The starting design was a 117-residue nanobody (VHH), modelled against the bacterial UPF0235 protein DRQ25_13985. All structures and binding outcomes described here are computational predictions, and none was measured experimentally.

Target sequence: MRGENGILHLRIKVIPRAGITEVRGRMADNTVKIALNAPPSDGKANAELIKFLAGEFATRSSSVSILSGNSSRKKLIAIASYSKIPGWFREQVP

Starting nanobody: QVQLQESGGGLVQPGGSLRLSCAASGSISRINERGWYRQAPGKQREPVAISFSDGGTAYAEPVKGRFTISRDNAQNKVYLQMNSLKPEDTAVYYCWLLPFGRRASSWGQGTQVTVSS

The predicted pose of the binder on its target:
Amino acid sequence: MRGENGILHLRIKVIPRAGITEVRGRMADNTVKIALNAPPSDGKANAELIKFLAGEFATRSSSVSILSGNSSRKKLIAIASYSKIPGWFREQVP
Amino acid sequence: QVQLQESGGGLVQPGGSLRLSCAASGSISRINERGWYRQAPGKQREPVAISFSDGGTAYAEPVKGRFTISRDNAQNKVYLQMNSLKPEDTAVYYCWLLPFGRRASSWGQGTQVTVSS
């Protein structure tokens, strides 16, 4: 391989207190909406978000980082060491 | 092949500013993400600022409000304006590019930024 495995960056908006954790589409600015089955407290919602993304990208929870917005519904995420790219991620191709 | 070359690093006092520049050459896809990462001694390389292909930008929490990423697509350059520098910003700064649909990123060689009294 010519370089290192890529690191994916994701802009998201969380919707807490949902009945199920799932992706709910994209906003006009390409921010991905994610419903979380967790209360809105940053610790619990953030933990559920990390667990969900780690599963979706087939990586460890330690390889999913919240770079910005720990106490905000809008967050910047980095995802490393992934072995899968979920279909909802690639829908942003023009 | 994409080649990335950083410039603009140096030694600066706390509270000072630096502007990093990154030139890209070679076969560069029109749709790509650009950004800056940094690596302090003994630490993992961490993201600093991202310029998304749609024109949006995003920043890691420690640099929010102090750093500004911008790009010039015509010249294939990306910039990092670093203001209000702190000793904890001391690191090697790497320019980064991810072409759309690729798993592998391209990295520059890095430029040292040292913030010290």

Residues are numbered sequentially along each chain, without an antibody numbering scheme. The nanobody lay against the target's strands, gathering Tyr37, Ile50, Phe52 and Trp96 around target His9, to which Tyr37 also hydrogen-bonded. In CDR2, Asp54 formed a salt bridge with target Arg11 and a hydrogen bond with Asn30, while Ala58 rested on target Leu76. Framework Pro47 and Glu61 met the target's Leu67–Gly69 stretch, Glu61 pairing backbones with Leu67. In CDR3, Phe100 lay against target Val93, and Arg103 paired backbones with target Gly6.

The I50Y variant was predicted to underperform the starting design, which remained the current lead. Binder Ile50 had packed against target His9, whereas with tyrosine no reliable binding arrangement emerged. A long phenolic side chain may have been too bulky for a spot already surrounded by aromatic rings.

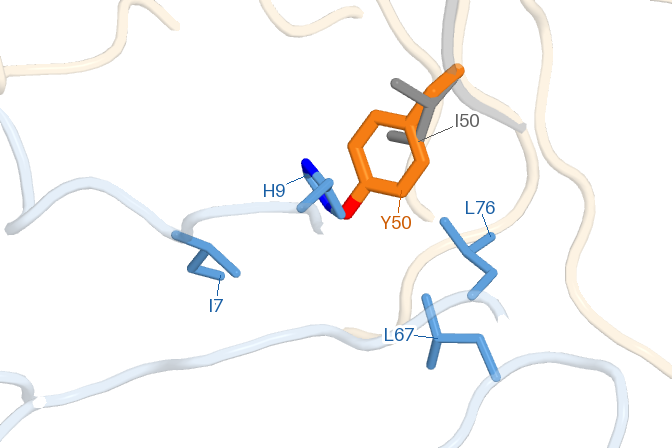
I50Y overlaid on the earlier pose near target Ile7, His9, Leu67 and Leu76, with the old side chain gray, the new one orange and target residues blue. Only one of the repeated predictions is pictured each time, with dashes for its possible hydrogen bonds; the description keeps to bonds found in a majority of the models.

G101R was predicted to be highly beneficial for binding, and the variant became the current lead. Neither glycine nor arginine at this CDR3 position held a persistent contact with the target, so the contacts did not explain the gain. Replacing glycine restricts backbone freedom and might have steadied the loop.

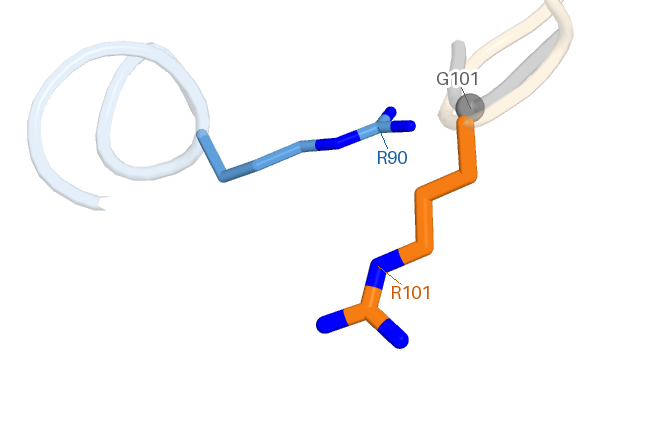
G101R, shown with target Arg90.

Under D54N and L98F together, predicted binding was far worse, and both changes were dropped. Binder Asp54 had engaged target Arg11, Asn30 and Pro94, while Leu98 had only grazed target Leu8. The variant could not be placed with confidence. Asparagine lacks the charge for a salt bridge, and phenylalanine adds bulk within CDR3, but their effects could not be separated.

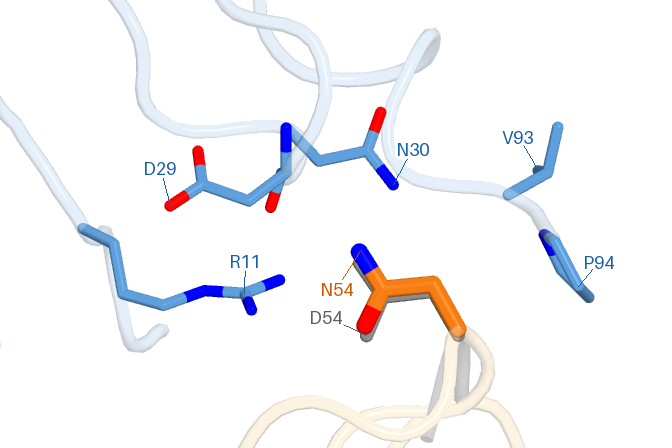
D54N overlaid on the earlier pose, with target Arg11, Asp29, Asn30, Val93 and Pro94.

In the modelled complex, the F100L variant bound less favorably than the current lead and was set aside. Binder Phe100 had rested on target Val93; leucine lay against Glu91 instead, and binder Ile31 picked up target Pro94. Exchanging a hydrophobic partner for a charged one may have been a poor trade in this setting.

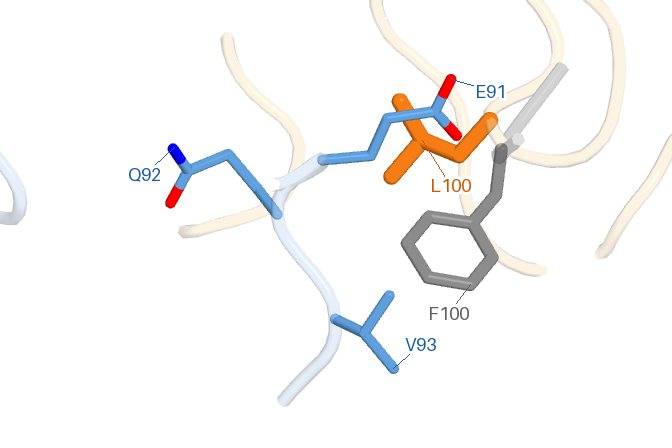
F100L, shown with target Glu91, Gln92 and Val93.

Adding A58G, R103L, A104R and S105D was expected to make binding tighter, and all four were carried forward. Binder Leu103 kept the backbone pairing with target Gly6 and added packing against Asn5. Asp105 settled against Gly6, where serine had only brushed Glu4 and Gly6, while Arg104 lost alanine's faint contact with Asn5. In CDR2, Gly58 scarcely reached target Leu76, but binder Phe52 now packed against that leucine, and binder Lys64 met target Ser68. A closer fit along the target's N-terminal loop may have helped, although no single change could be credited.

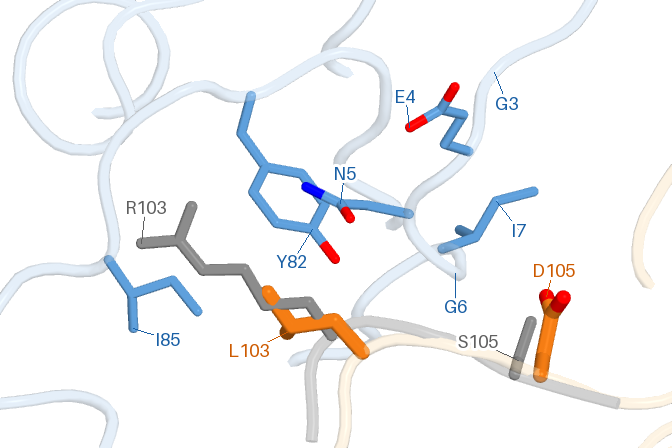
R103L and S105D, shown with target Gly3 through Ile7, Tyr82 and Ile85.

Introducing W96N into the current lead greatly loosened its predicted grip, and tryptophan was kept. The indole of binder Trp96 had lain against target His9; with asparagine, the complex had no well-defined arrangement. A small polar amide probably could not replace the broad ring surface that helped enclose the histidine.

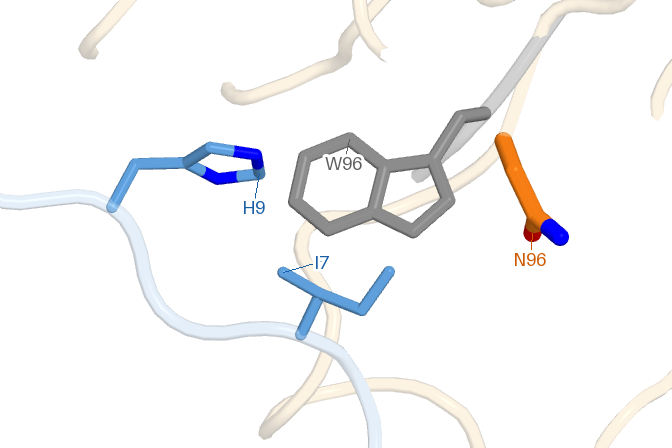
W96N overlaid on the earlier pose, with target Ile7 and His9.

The F100Q variant's predicted binding paralleled that of the current lead, which was retained. Binder Phe100 had packed against target Val93, whereas glutamine found no lasting partner. That contact therefore seemed dispensable, and the earlier setback with leucine was unlikely to reflect its loss alone.

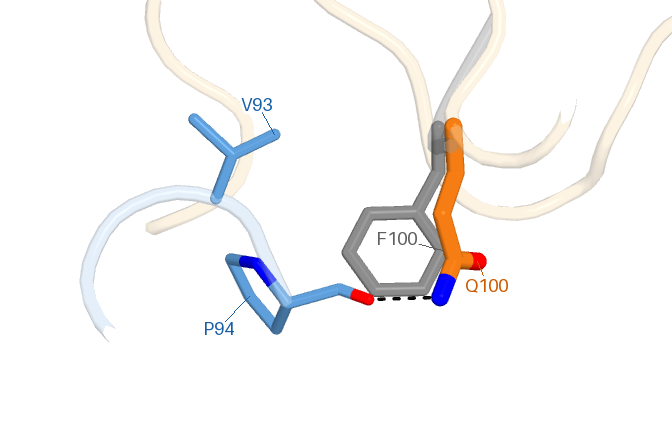
F100Q, shown with target Val93 and Pro94.

L98N was predicted to be severely detrimental and was not adopted. Binder Leu98 had made only glancing contact with target Ile7 and Leu8, yet the asparagine variant lacked a dependable pose. Such light contacts hardly accounted for the loss; leucine may instead have supported the shape of CDR3.

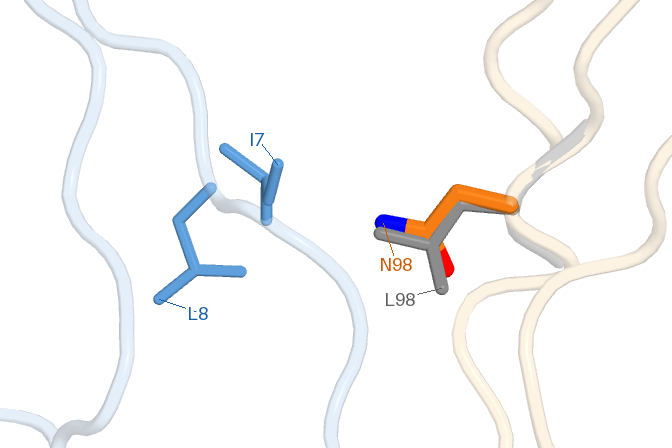
L98N overlaid on the earlier pose, with target Ile7 and Leu8.

With G56S, computed binding was much worse, so glycine stayed. Binder Gly56 had just reached target Arg11, and serine formed a hydrogen bond to it. The added bond did not explain the decline. Serine might have strained a CDR2 turn suited to glycine, or disturbed the way Arg11 met binder Asp54.

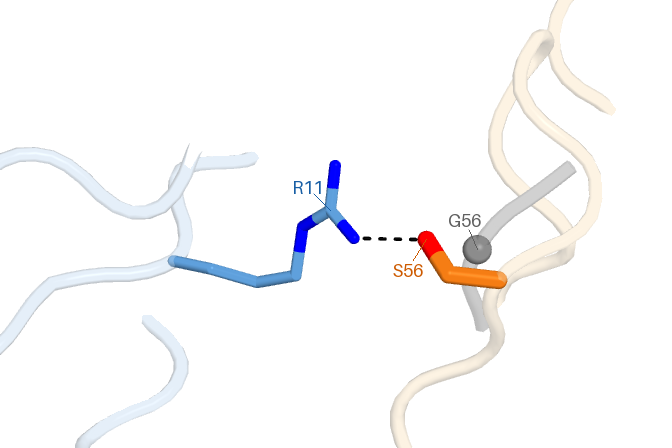
G56S, shown with target Arg11.

The G58V variant was modelled as binding far less favorably than the current lead and was discarded. Binder Gly58 had sat at the edge of contact with target Leu76, and valine left the placement of the nanobody uncertain. Since both glycine and alanine had been accommodated here, a branched side chain probably exceeded the available room.

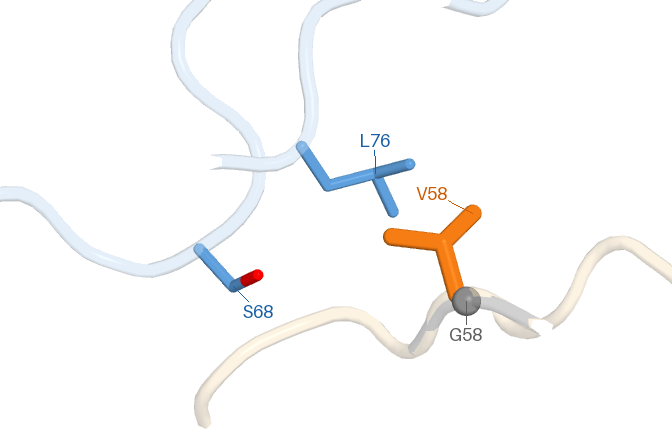
G58V overlaid on the earlier pose, with target Ser68 and Leu76.

Combining R30S, G58A, F100L and R102T was expected to make binding much weaker, and none was kept from this variant. Binder Arg30 and Arg102 had lacked stable target contacts, Gly58 had skimmed target Leu76, and Phe100 had lain on Val93. No trustworthy pose was obtained. The combination removed two positive charges and returned a methyl group to position 58, but the cause of the loss remained unresolved.

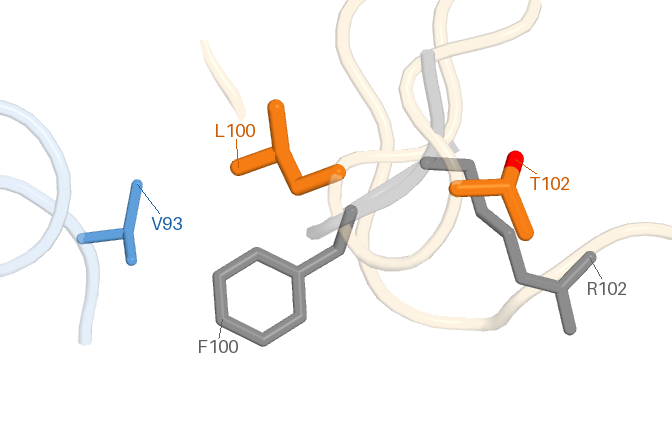
F100L and R102T overlaid on the earlier pose, with target Val93.

Placing D54S on the current lead sharply weakened its modelled hold, and aspartate was retained. The salt bridge to target Arg11 and the hydrogen bond to Asn30 both disappeared, serine found no steady replacement, and the nanobody sat differently. This isolated change suggested that the carboxylate helped fix the binding orientation.

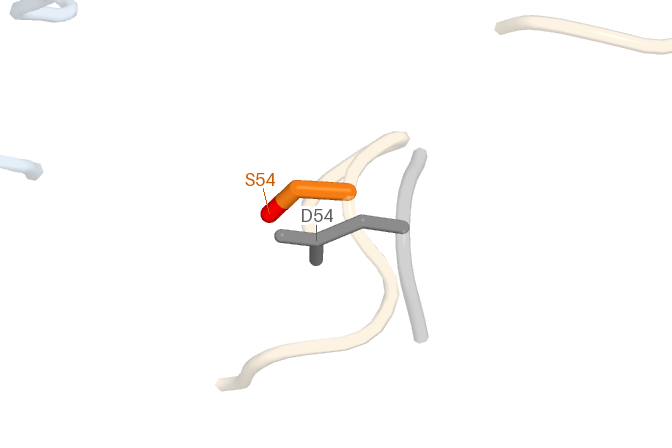
D54S, with the previous binder overlaid on the new pose and no target residue near enough to draw.

The D105R variant fell far short of the current lead in predicted binding and was not carried forward. Binder Asp105 had fitted against target Gly6, while the arginine variant had no clear docking position. A longer, oppositely charged side chain may have crowded the target's loop or been repelled by neighboring binder Arg104.

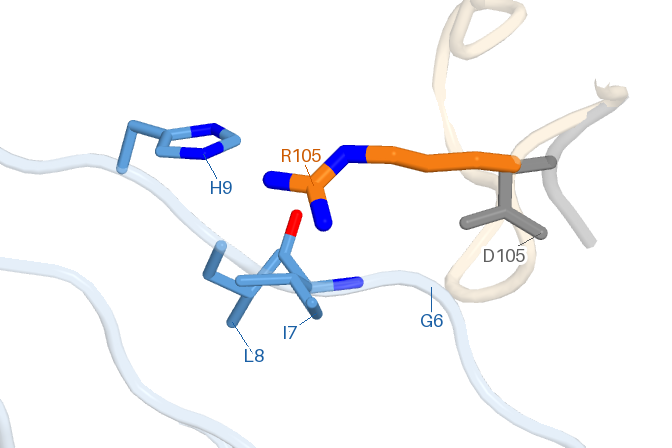
D105R overlaid on the earlier pose, with target Gly6, Ile7, Leu8 and His9.

G56S, Y59F, L98T and F100D were together predicted to be strongly detrimental, leaving the current lead unchanged. Binder Gly56 had lightly touched target Arg11, Tyr59 had made a backbone hydrogen bond to Ser68, Leu98 had brushed Ile7 and Leu8, and Phe100 had covered Val93. The variant yielded no credible pose. G56S had been damaging alone and might have sufficed, so little could be inferred about the others.

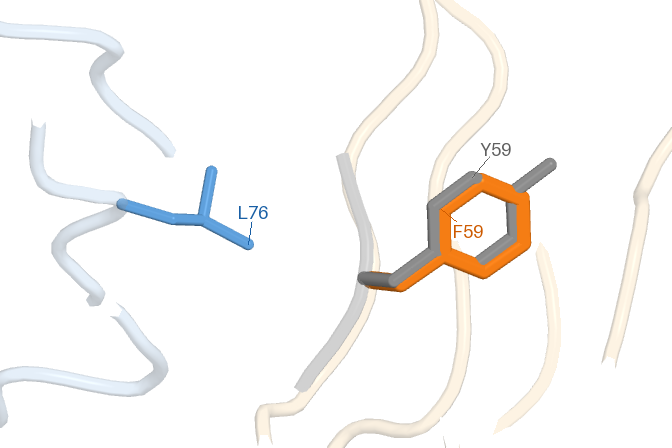
Y59F overlaid on the earlier pose, with target Leu76.

Under Y59E and F100L, predicted binding was better, and this variant became the current lead. Binder Glu59 preserved the hydrogen bond to target Ser68, which used the binder's backbone and so did not need tyrosine. Leu100 stayed on target Val93, unlike in the earlier F100L variant. Elsewhere, binder Glu33 gained a hydrogen bond to target His9, Phe52 reached target Leu10, and Leu98 packed against target Gly6, while Lys64 lost its hydrogen bond and packing with Ser68. These shifts suggested a modest reseating of the interface. Y59E was never tested alone, and the effect of Leu100 may have depended on its surroundings.

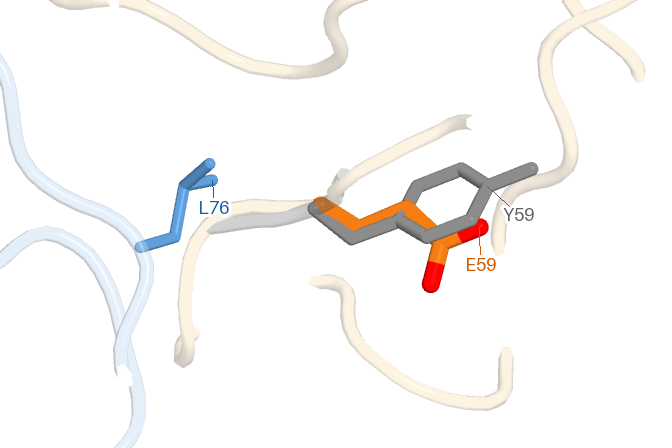
Y59E, shown with target Leu76.

In the computed complex, the D54E variant bound far less favorably than the current lead and was not kept. Binder Asp54 had paired with target Arg11 and both hydrogen-bonded to and packed against Asn30. Glutamate maintained no target contact, and the pose changed. Because the charge was preserved, the site appeared to require aspartate's shorter reach as well.

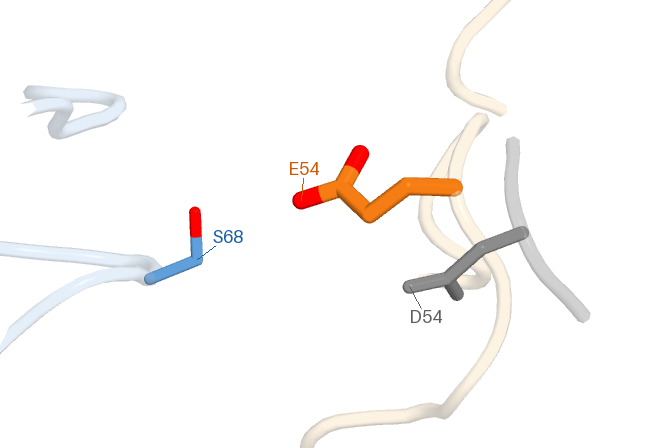
D54E, with the previous binder overlaid on the new pose and target Ser68 drawn.

The best design overall carried A58G, Y59E, F100L, G101R, R103L, A104R and S105D. It was predicted to bind far better than the starting design, through a confidently modelled interface. In this model, binder Arg101 hydrogen-bonded to the backbone of target Pro94, and Leu103 also packed against target Ile85.

Final nanobody: QVQLQESGGGLVQPGGSLRLSCAASGSISRINERGWYRQAPGKQREPVAISFSDGGTGEAEPVKGRFTISRDNAQNKVYLQMNSLKPEDTAVYYCWLLPLRRLRDSWGQGTQVTVSS

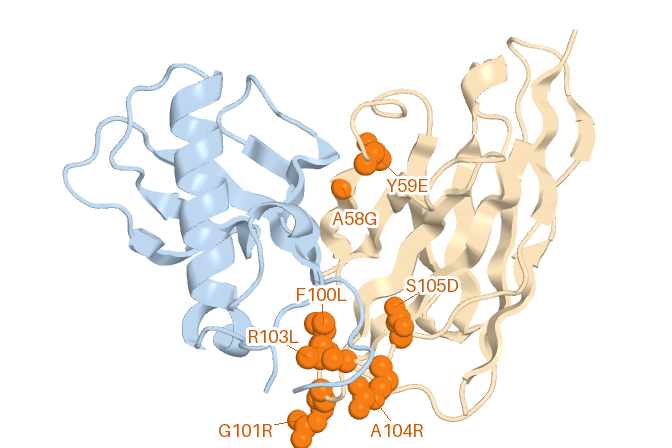
The whole final complex, with the target pale blue, the binder pale orange and side chains that differ from the start as orange spheres.

Overall, the predictions favored a binder that enclosed target His9 with aromatic Tyr37, Phe52 and Trp96 and a compact aliphatic Ile50, supplemented by hydrogen bonds from Glu33 and Tyr37. Target Arg11 and Asn30 were best met by aspartate at binder position 54, where neither serine nor glutamate could substitute. Backbone hydrogen bonds from binder positions 59 and 61 held target Ser68 and Leu67, and another from position 103 held target Gly6. The favored CDR3 had Leu98, Leu103 and Asp105 along the target's N-terminal loop and arginine at 101, whereas position 100 was more permissive and depended on context. The models preferred glycine at 56 and little or no side chain at 58. They argued against tyrosine at 50, branching at 58, a small polar residue at 96 or 98, arginine at 105, and any tested departure from Asp54.